# Nanobody variants against a ChrR-like cupin domain-containing protein

Target sequence: MSDPFQPTRGVTTLDRPASGTAYLNQSSVDWQETGTTGFETKPLYQSASGEMTMLMKIAPGAVSEAHAHDTVEEIYVLEGSFFDDENSYEAGDLIIRAPGAVHTAGSKSGALVLLKFSPA

Starting nanobody, numbered sequentially along the chain: EVQLVESGGGLVQPGRSLTLSCAASGFTFEDSTTGWYRQAPGKQRELVAAIYRGSTYYADSVKGRFTISRDNAKNSIYLQMNSLRPEDTALYYCARAWEYGGYYVAILWGQGTQVTVSS

Predicted starting complex, target first:
Amino acid sequence: MSDPFQPTRGVTTLDRPASGTAYLNQSSVDWQETGTTGFETKPLYQSASGEMTMLMKIAPGAVSEAHAHDTVEEIYVLEGSFFDDENSYEAGDLIIRAPGAVHTAGSKSGALVLLKFSPA
Amino acid sequence: EVQLVESGGGLVQPGRSLTLSCAASGFTFEDSTTGWYRQAPGKQRELVAAIYRGSTYYADSVKGRFTISRDNAKNSIYLQMNSLRPEDTALYYCARAWEYGGYYVAILWGQGTQVTVSS
């Protein structure tokens, strides 16, 4: 019987297990600020190869600056809605951003999303 | 082995200054995003200041009073805290962060150093 991963002061995320299954409950992870007003995150999983899975909470009225990055970004909307320069997305939508795609992100009413970043 | 060790906390009177230090081993601050977070009892941890290469970030609550700096030769970062107020009382953590999608994400934390500003 295996227990869920418990974040500690020094290590807060799952790593890729060498074998079998590892898991955590997101409620054991604290929200942290991201340096972008209104955007908070819970990092959940990080691999040595550069993968990152995290929850993001977007406050009502928050908008990020436009930016691009060289990873694949996957976004699944868990609650509420968010928008970028092209579309508005609702709970249940899956968004895939190619490396280098320039975008903003924001929410009128607030949102909870699951983000995954992967190397190209 | 990667470690972060904070020091320099203490009890000070309002209006005074403190300098916090954080030494890293197992990685270099020069090539990493690093910063200071703080958490007061019963409050959410907040990002106070961060540094990556030549760029810095400060929370609005500390702008003009706090300065983050890096000494690459000593592989250390510092937080100069001036004009301290009772609301600055908190456990201060040094953290190694990564940037994903323009967001700072802290994964590795030190043990924290307590700063208490007596009213």
């Amino acid at each position: 019987m295996s227990d869920p991963f418990q974040p500690t002061r020094g290590v807060t995320t799952l790593d890729r297990p060498a074998s079998g299954t590892a898991y955590l409950n997101q409620s054991s992870v604290d929200w942290q600020e991201t340096g972008t007003t209104g955007f908070e995150t819970k990092p959940l999983y990080q691999s040595a190869s550069g993968e990152m899975t995290m929850l993001m909470k977007i406050a009502p009225g928050a908008v990020s600056e436009a930016h691009a990055h060289d990873t694949v970004e996957e976004i699944y909307v868990l609650e509420g809605s968010f928008f970028d320069d092209e579309n508005s997305y609702e709970a249940g939508d899956l968004i895939i951003r190619a490396p280098g795609a320039v975008h903003t992100a924001g929410s009128k009413s607030g949102a909870l999303v699951l983000l995954k970043f992967s190397p190209a | 082995e990667v470690q972060l060790v904070e020091s320099g906390g203490g009890l000070v009177q309002p209006g005074r200054s403190l300098t916090l230090s954080c030494a890293a081993s197992g990685f270099t601050f020069e090539d990493s995003t690093t910063g200071w977070y703080r958490q007061a009892p019963g409050k959410q941890r907040e990002l106070v200041a961060a540094i990556y290469r030549g760029s810095t970030y400060y929370a609005d609550s500390v702008k003009g009073r706090f300065t983050i700096s890096r000494d690459n030769a000593k592989n250390s970062i510092y937080l100069q805290m001036n004009s301290l107020r009772p609301e600055d009382t908190a456990l201060y953590y040094c953290a190694r962060a990564w940037e994903y999608g323009g967001y700072y994400v802290a994964i590795l934390w030190g043990q924290g150093t307590q700063v208490t500003v007596s009213s």

All structures and binding outcomes here are computed, and none has been checked by experiment.

## Y57H/G101Q

My guess from the prediction is that Y57H/G101Q weakens binding severely. In the starting nanobody, our first baseline, Y57 in CDR2 rests against target G35, and the backbone of G101 in CDR3 hydrogen-bonds to target H67. The variant has no reliable pose, and the effects of the two mutations cannot be separated.

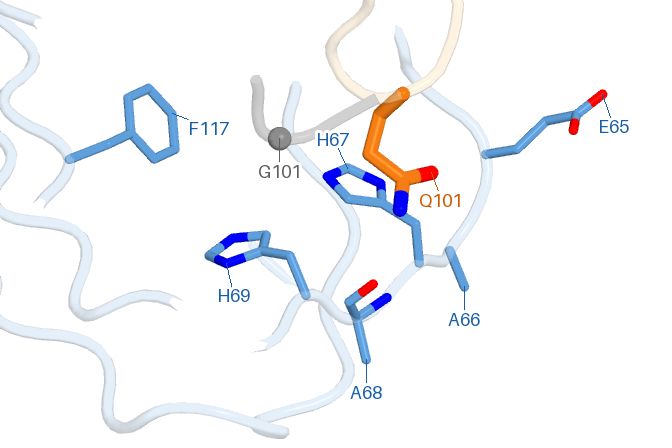
G101Q overlaid on the baseline pose near target H67, H69 and F117, with the old side chain gray, the new one orange and target residues blue. Throughout, dashed lines are the polar contacts of just the one model drawn; the discussion ignores those that don't recur across predictions.

## Y104S/V105S

Next is Y104S/V105S, whose predicted binding is far weaker than the baseline's. In CDR3, Y104 pairs backbone to backbone with target T34 and packs against it, while V105 sits on target P43 and M54. Serines offer much less nonpolar surface, which may be why no convincing complex forms.

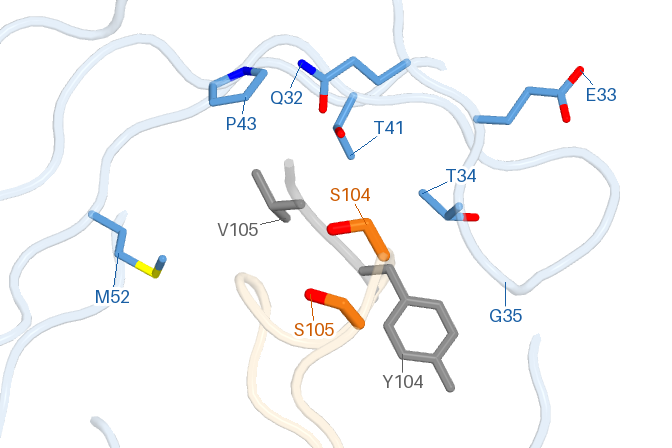
Y104S/V105S beside target T34, T41 and P43.

## G102R/V105G

For G102R/V105G, predicted affinity declines. Nanobody G102 only grazes target T36, and arginine adds bulk and charge there, while glycine at 105 removes the side chain covering target P43 and M54. Either could hurt, and the pose is too uncertain to say which.

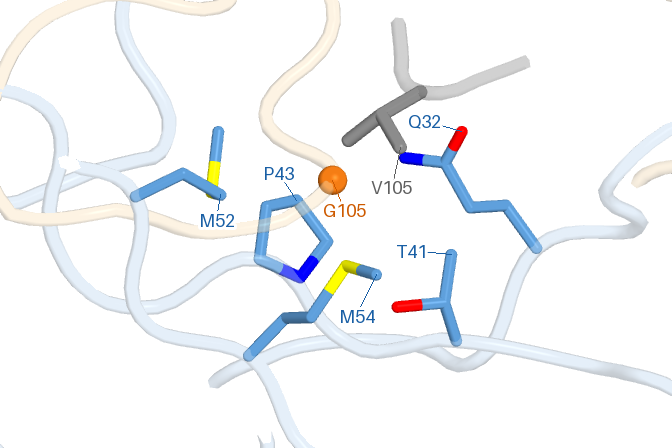
V105G overlaid on the baseline pose near target T41, P43 and M54.

## G101K

I expect G101K to weaken binding sharply. This mutation acts alone on the glycine whose backbone bonds to target H67, and it is enough to cost the nanobody a dependable pose. The loop may need glycine's small size or its freedom of backbone angles.

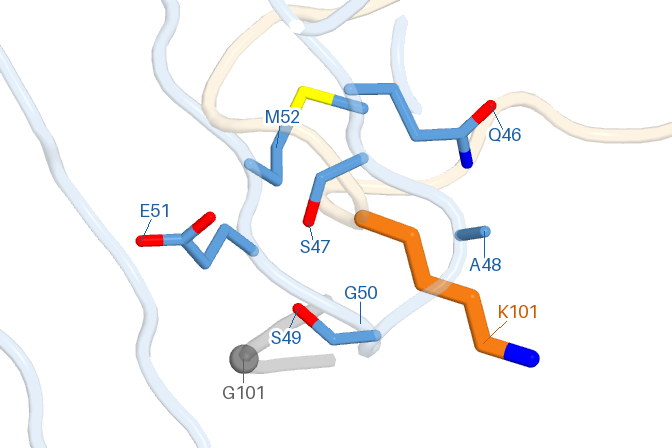
G101K overlaid on the baseline pose, with target Q46, E51 and M52.

## G101R

With G101R, modelled binding is much weaker than the baseline's. No well-defined arrangement replaces the one holding the glycine backbone against target H67. Arginine and lysine are both long and positive, so these results do not distinguish size from charge.

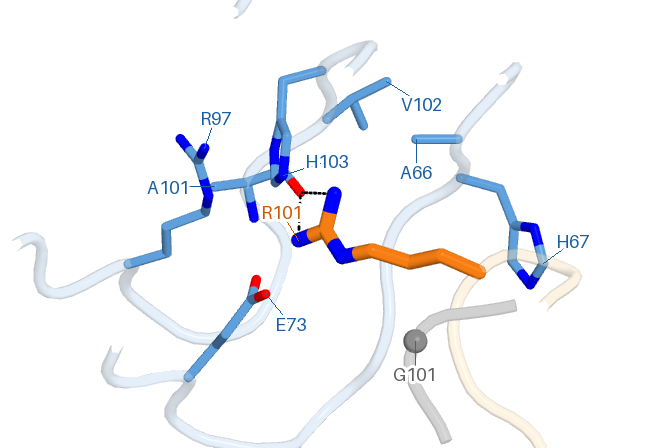
G101R near target H67, E73 and R97.

## Y57S/G101L

For Y57S/G101L, computed affinity drops steeply. Serine removes the ring lying on target G35, leucine replaces the glycine at target H67, and the binding mode becomes uncertain. Leucine is uncharged, hinting that the trouble at 101 goes beyond charge, although the second mutation clouds that reading.

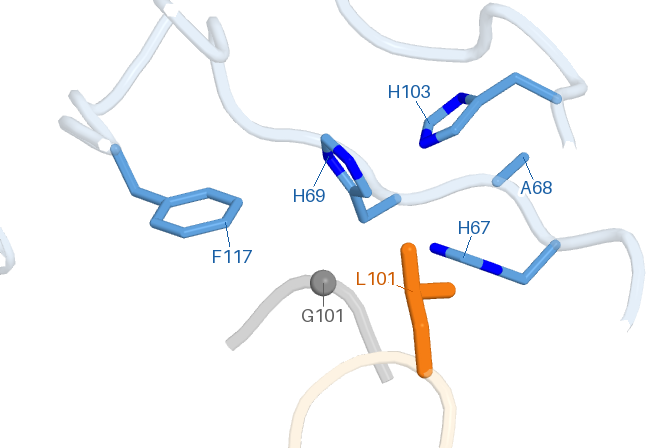
G101L overlaid on the baseline pose near target H67, H69 and F117.

## Y104L

My reading of the model is that Y104L weakens binding greatly. Leucine could in principle keep the backbone hydrogen bond to target T34, yet no trustworthy pose emerges. Hydrophobicity alone seems insufficient: the flat tyrosine ring may fit that threonine better or help shape CDR3.

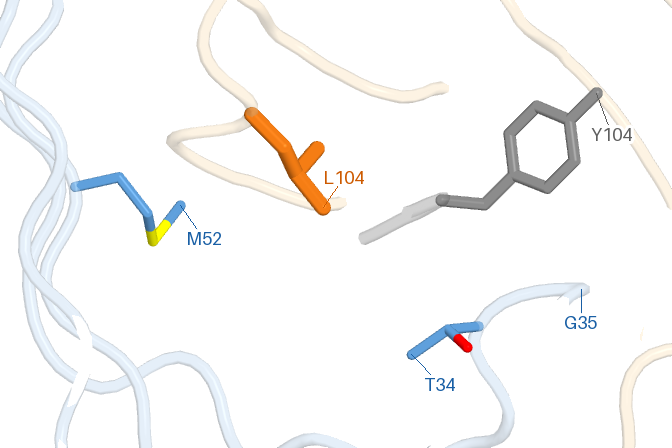
Y104L overlaid on the baseline pose by target T34 and G35.

## A106Q

Here the variant is A106Q, and its predicted binding falls far below the baseline's. A106 in CDR3 hydrogen-bonds through its backbone to target Q32. A longer side chain may obstruct that close approach, though the variant cannot be placed reliably enough to check.

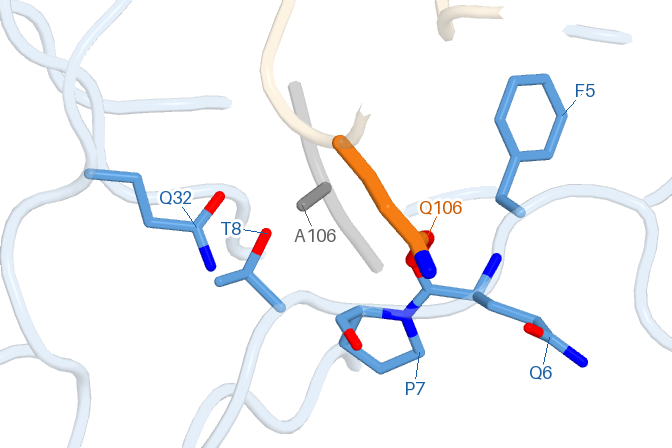
A106Q near target Q6, P7, T8 and Q32.

## G101A/I107F

For G101A/I107F, expected affinity falls heavily. Besides the G101 bond to target H67, the baseline has CDR3 residue I107 nestled against target T13, P43 and M52. Both mutations add volume, so crowding is plausible, but without a settled pose neither can be singled out.

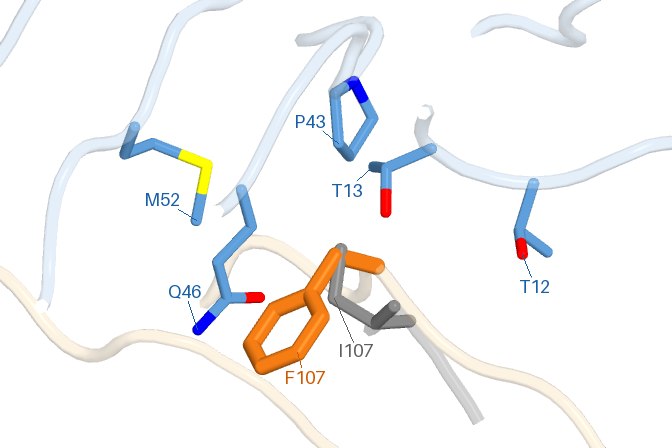
I107F among target T13, P43, Q46 and M52.

## G102Y

Going by the prediction, G102Y weakens binding drastically. The glycine makes only glancing contact with target T36, yet tyrosine leaves the nanobody without a credible placement. A residue with little contact can still matter, perhaps here by letting CDR3 turn tightly.

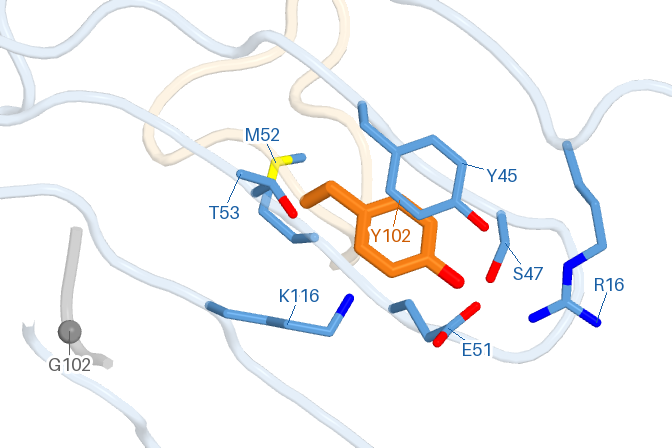
G102Y overlaid on the baseline pose, with target Y45, E51 and M52.

## T34L/W98K

The T34L/W98K variant has stronger predicted binding than the baseline. Nanobody position 34 in CDR1 has no persistent target contact before or after. W98 in CDR3 brushes target Q46, and K98 has no steady partner.

The gains appear elsewhere: nanobody Q44 packs against target E40, nanobody R45 pairs its backbone with that of target E33, and nanobody I107 meets target Q46. This suggests an indirect change in how the nanobody sits, due to either mutation or both. Both enter the baseline.

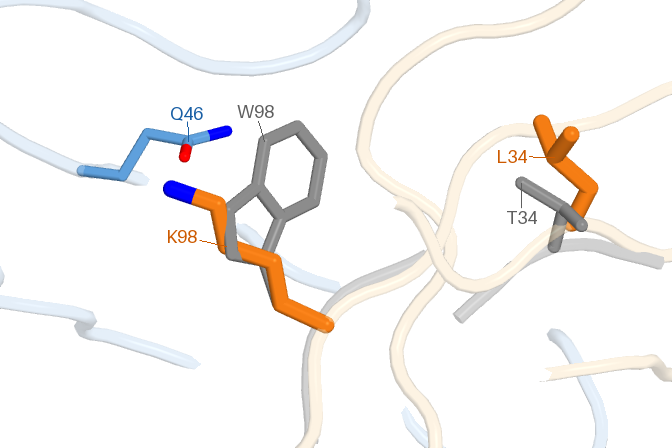
T34L/W98K, shown with target Q46.

## G101R on the T34L/W98K background

For G101R in this background, predicted affinity declines sharply. The updated baseline still bonds the G101 backbone to target H67, and arginine again leaves no reliable pose. The two retained mutations evidently do not make room for it.

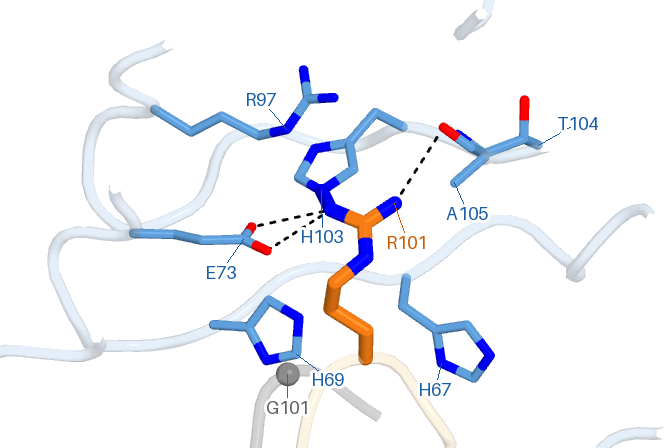
G101R near target H67, H69, E73 and R97.

## Y103F

My expectation is that Y103F strengthens binding. Y103 in CDR3 lies against target T34, T36, F39 and M56. Phenylalanine keeps all of these and adds target S64, while nanobody Y100 gains packing on target M54. Only a hydroxyl is removed, so this largely nonpolar site probably suits a ring with no polar group to bury. Y103F joins the baseline.

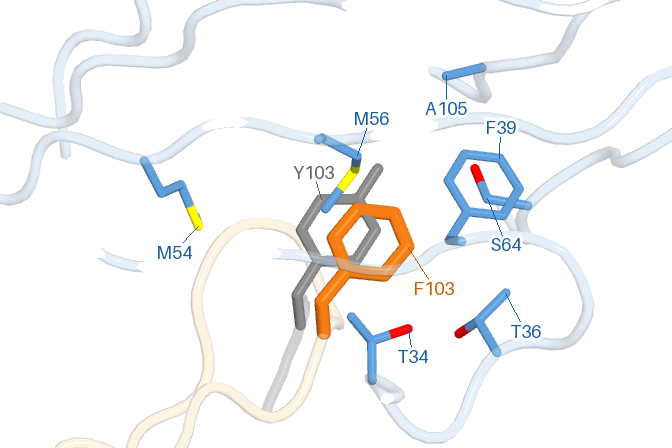
Y103F among target T34, T36, F39, M56 and S64.

## G101Y

In the case of G101Y, modelled binding is far weaker than the baseline's. By now G101 only skims target H67, H69 and F117. Tyrosine packs against these and target A68 and E73, and hydrogen-bonds to E73 too.

However, framework Q44 loses its packing on target W31, and framework R45 loses its backbone pairing with target E33. The ring may win its local contacts by shifting the nanobody away from more useful ones.

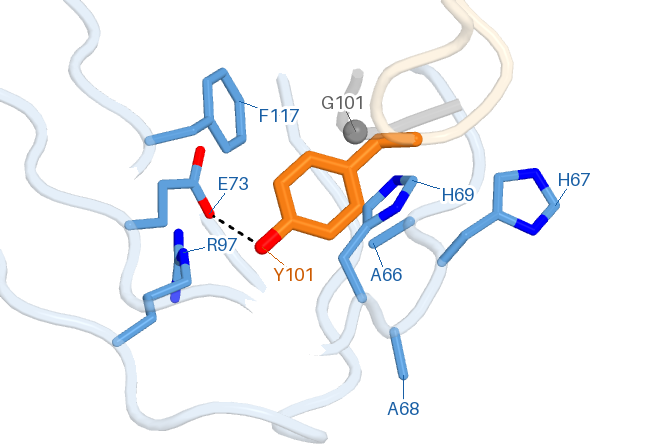
G101Y beside target H67, A68, H69, E73 and F117.

## Y104S/V105I

For Y104S/V105I, computed affinity drops a long way. S104 keeps the backbone bond to target T34 but loses the packing, while I105 touches target T41, P43 and M54 just as valine does. Nanobody R45, Y57 and Y100 also lose their respective contacts with target E33, G35 and M54. Given Y104L, I suspect the missing ring, though V105I is not tested alone.

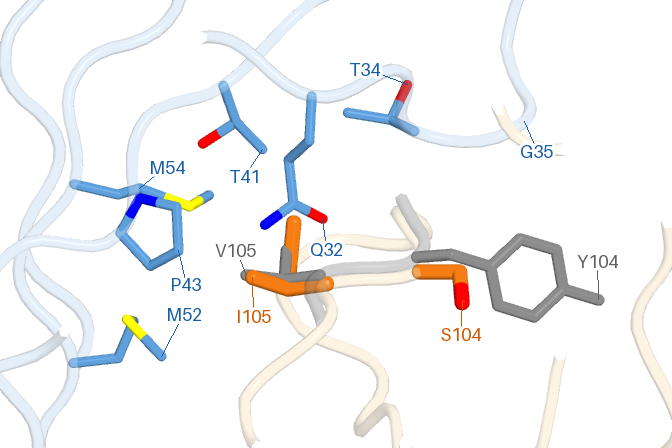
Y104S/V105I near target T34, T41, P43 and M54.

## A97I

I take the prediction to mean that A97I strengthens binding. Neither alanine nor isoleucine at this position, at the base of CDR3, touches the target consistently, so the contacts do not explain the gain. A larger branched side chain might brace the loop from within. A97I is carried forward.

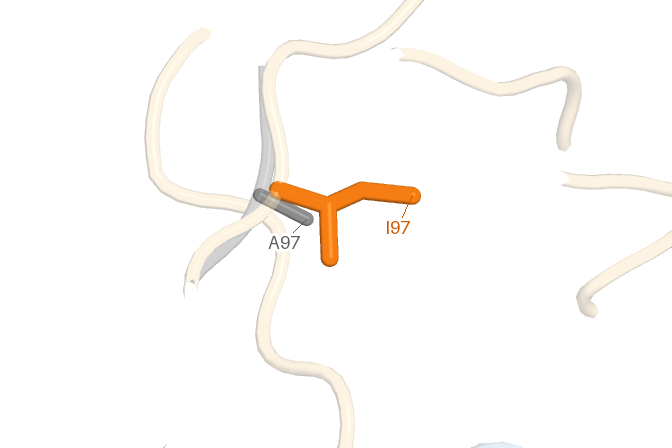
A97I, with no target residue close enough to draw.

## Y57S

For Y57S on its own, predicted binding is on par with the baseline's. The tyrosine's packing on target G35 disappears and serine supplies no lasting replacement, so that contact looks dispensable. This points toward G101L as the problem in Y57S/G101L, though the backgrounds differ. The baseline keeps Y57.

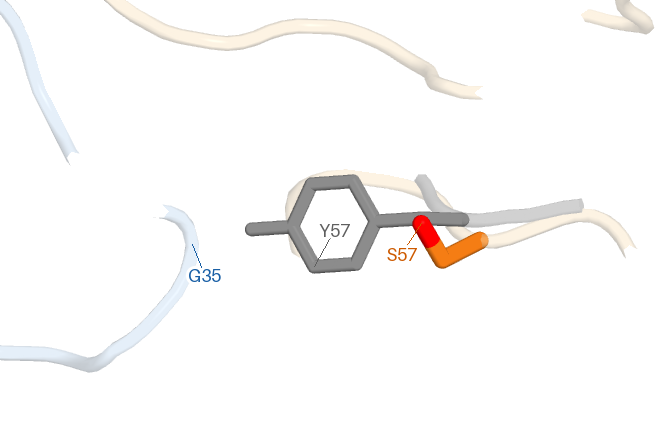
Y57S beside target G35.

## T34L/A97I/W98K/Y103F and what the target wants

The best design overall: EVQLVESGGGLVQPGRSLTLSCAASGFTFEDSTLGWYRQAPGKQRELVAAIYRGSTYYADSVKGRFTISRDNAKNSIYLQMNSLRPEDTALYYCARIKEYGGFYVAILWGQGTQVTVSS

It carries T34L/A97I/W98K/Y103F, has a confidently modelled interface, and is predicted to bind far better than the start.

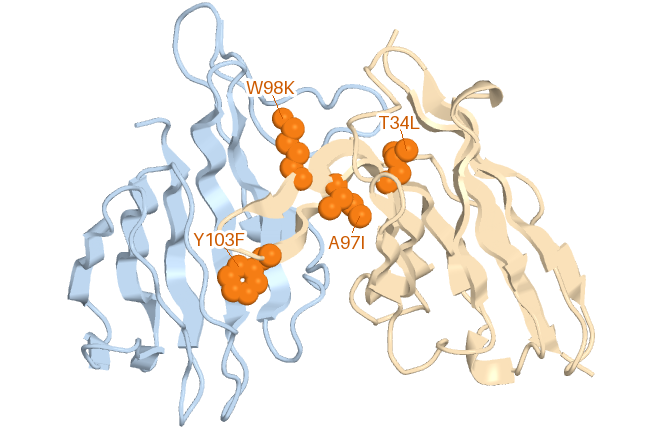
The whole final complex, with the target pale blue, the nanobody pale orange and the T34L/A97I/W98K/Y103F side chains as orange spheres.

The predictions favor a CDR3 that combines nonpolar packing with backbone hydrogen bonds. Nanobody Y100 covers target M52, M54 and F117, F103 fills the site around target F39 and M56, V105 sits on target T41, P43 and M54, and I107 leans on target Q46. The backbones of nanobody Y104 and A106 bond to target T34 and Q32, respectively.

The framework shares the modelled interface. Its R45 forms a salt bridge with target D30 and backbone bonds with target W31 and E33, while its Q39, Q44, L47 and W109 bond to target D30, E40, E33 and G10, respectively. These positions are not varied, so their side-chain preferences remain open.

Among the residues tried, the predictions favor phenylalanine over tyrosine at 103, the aromatic tyrosine at 104, nonpolar valine at 105 and small alanine at 106, although 105 is only ever changed alongside another position. They also favor I97 and the L34/K98 pair, which seem to act indirectly, and they tolerate serine at 57. They argue against stripping the ring from 104, lengthening 106 to glutamine, or putting bulky side chains in place of G101 and G102, even when the replacement makes new contacts of its own.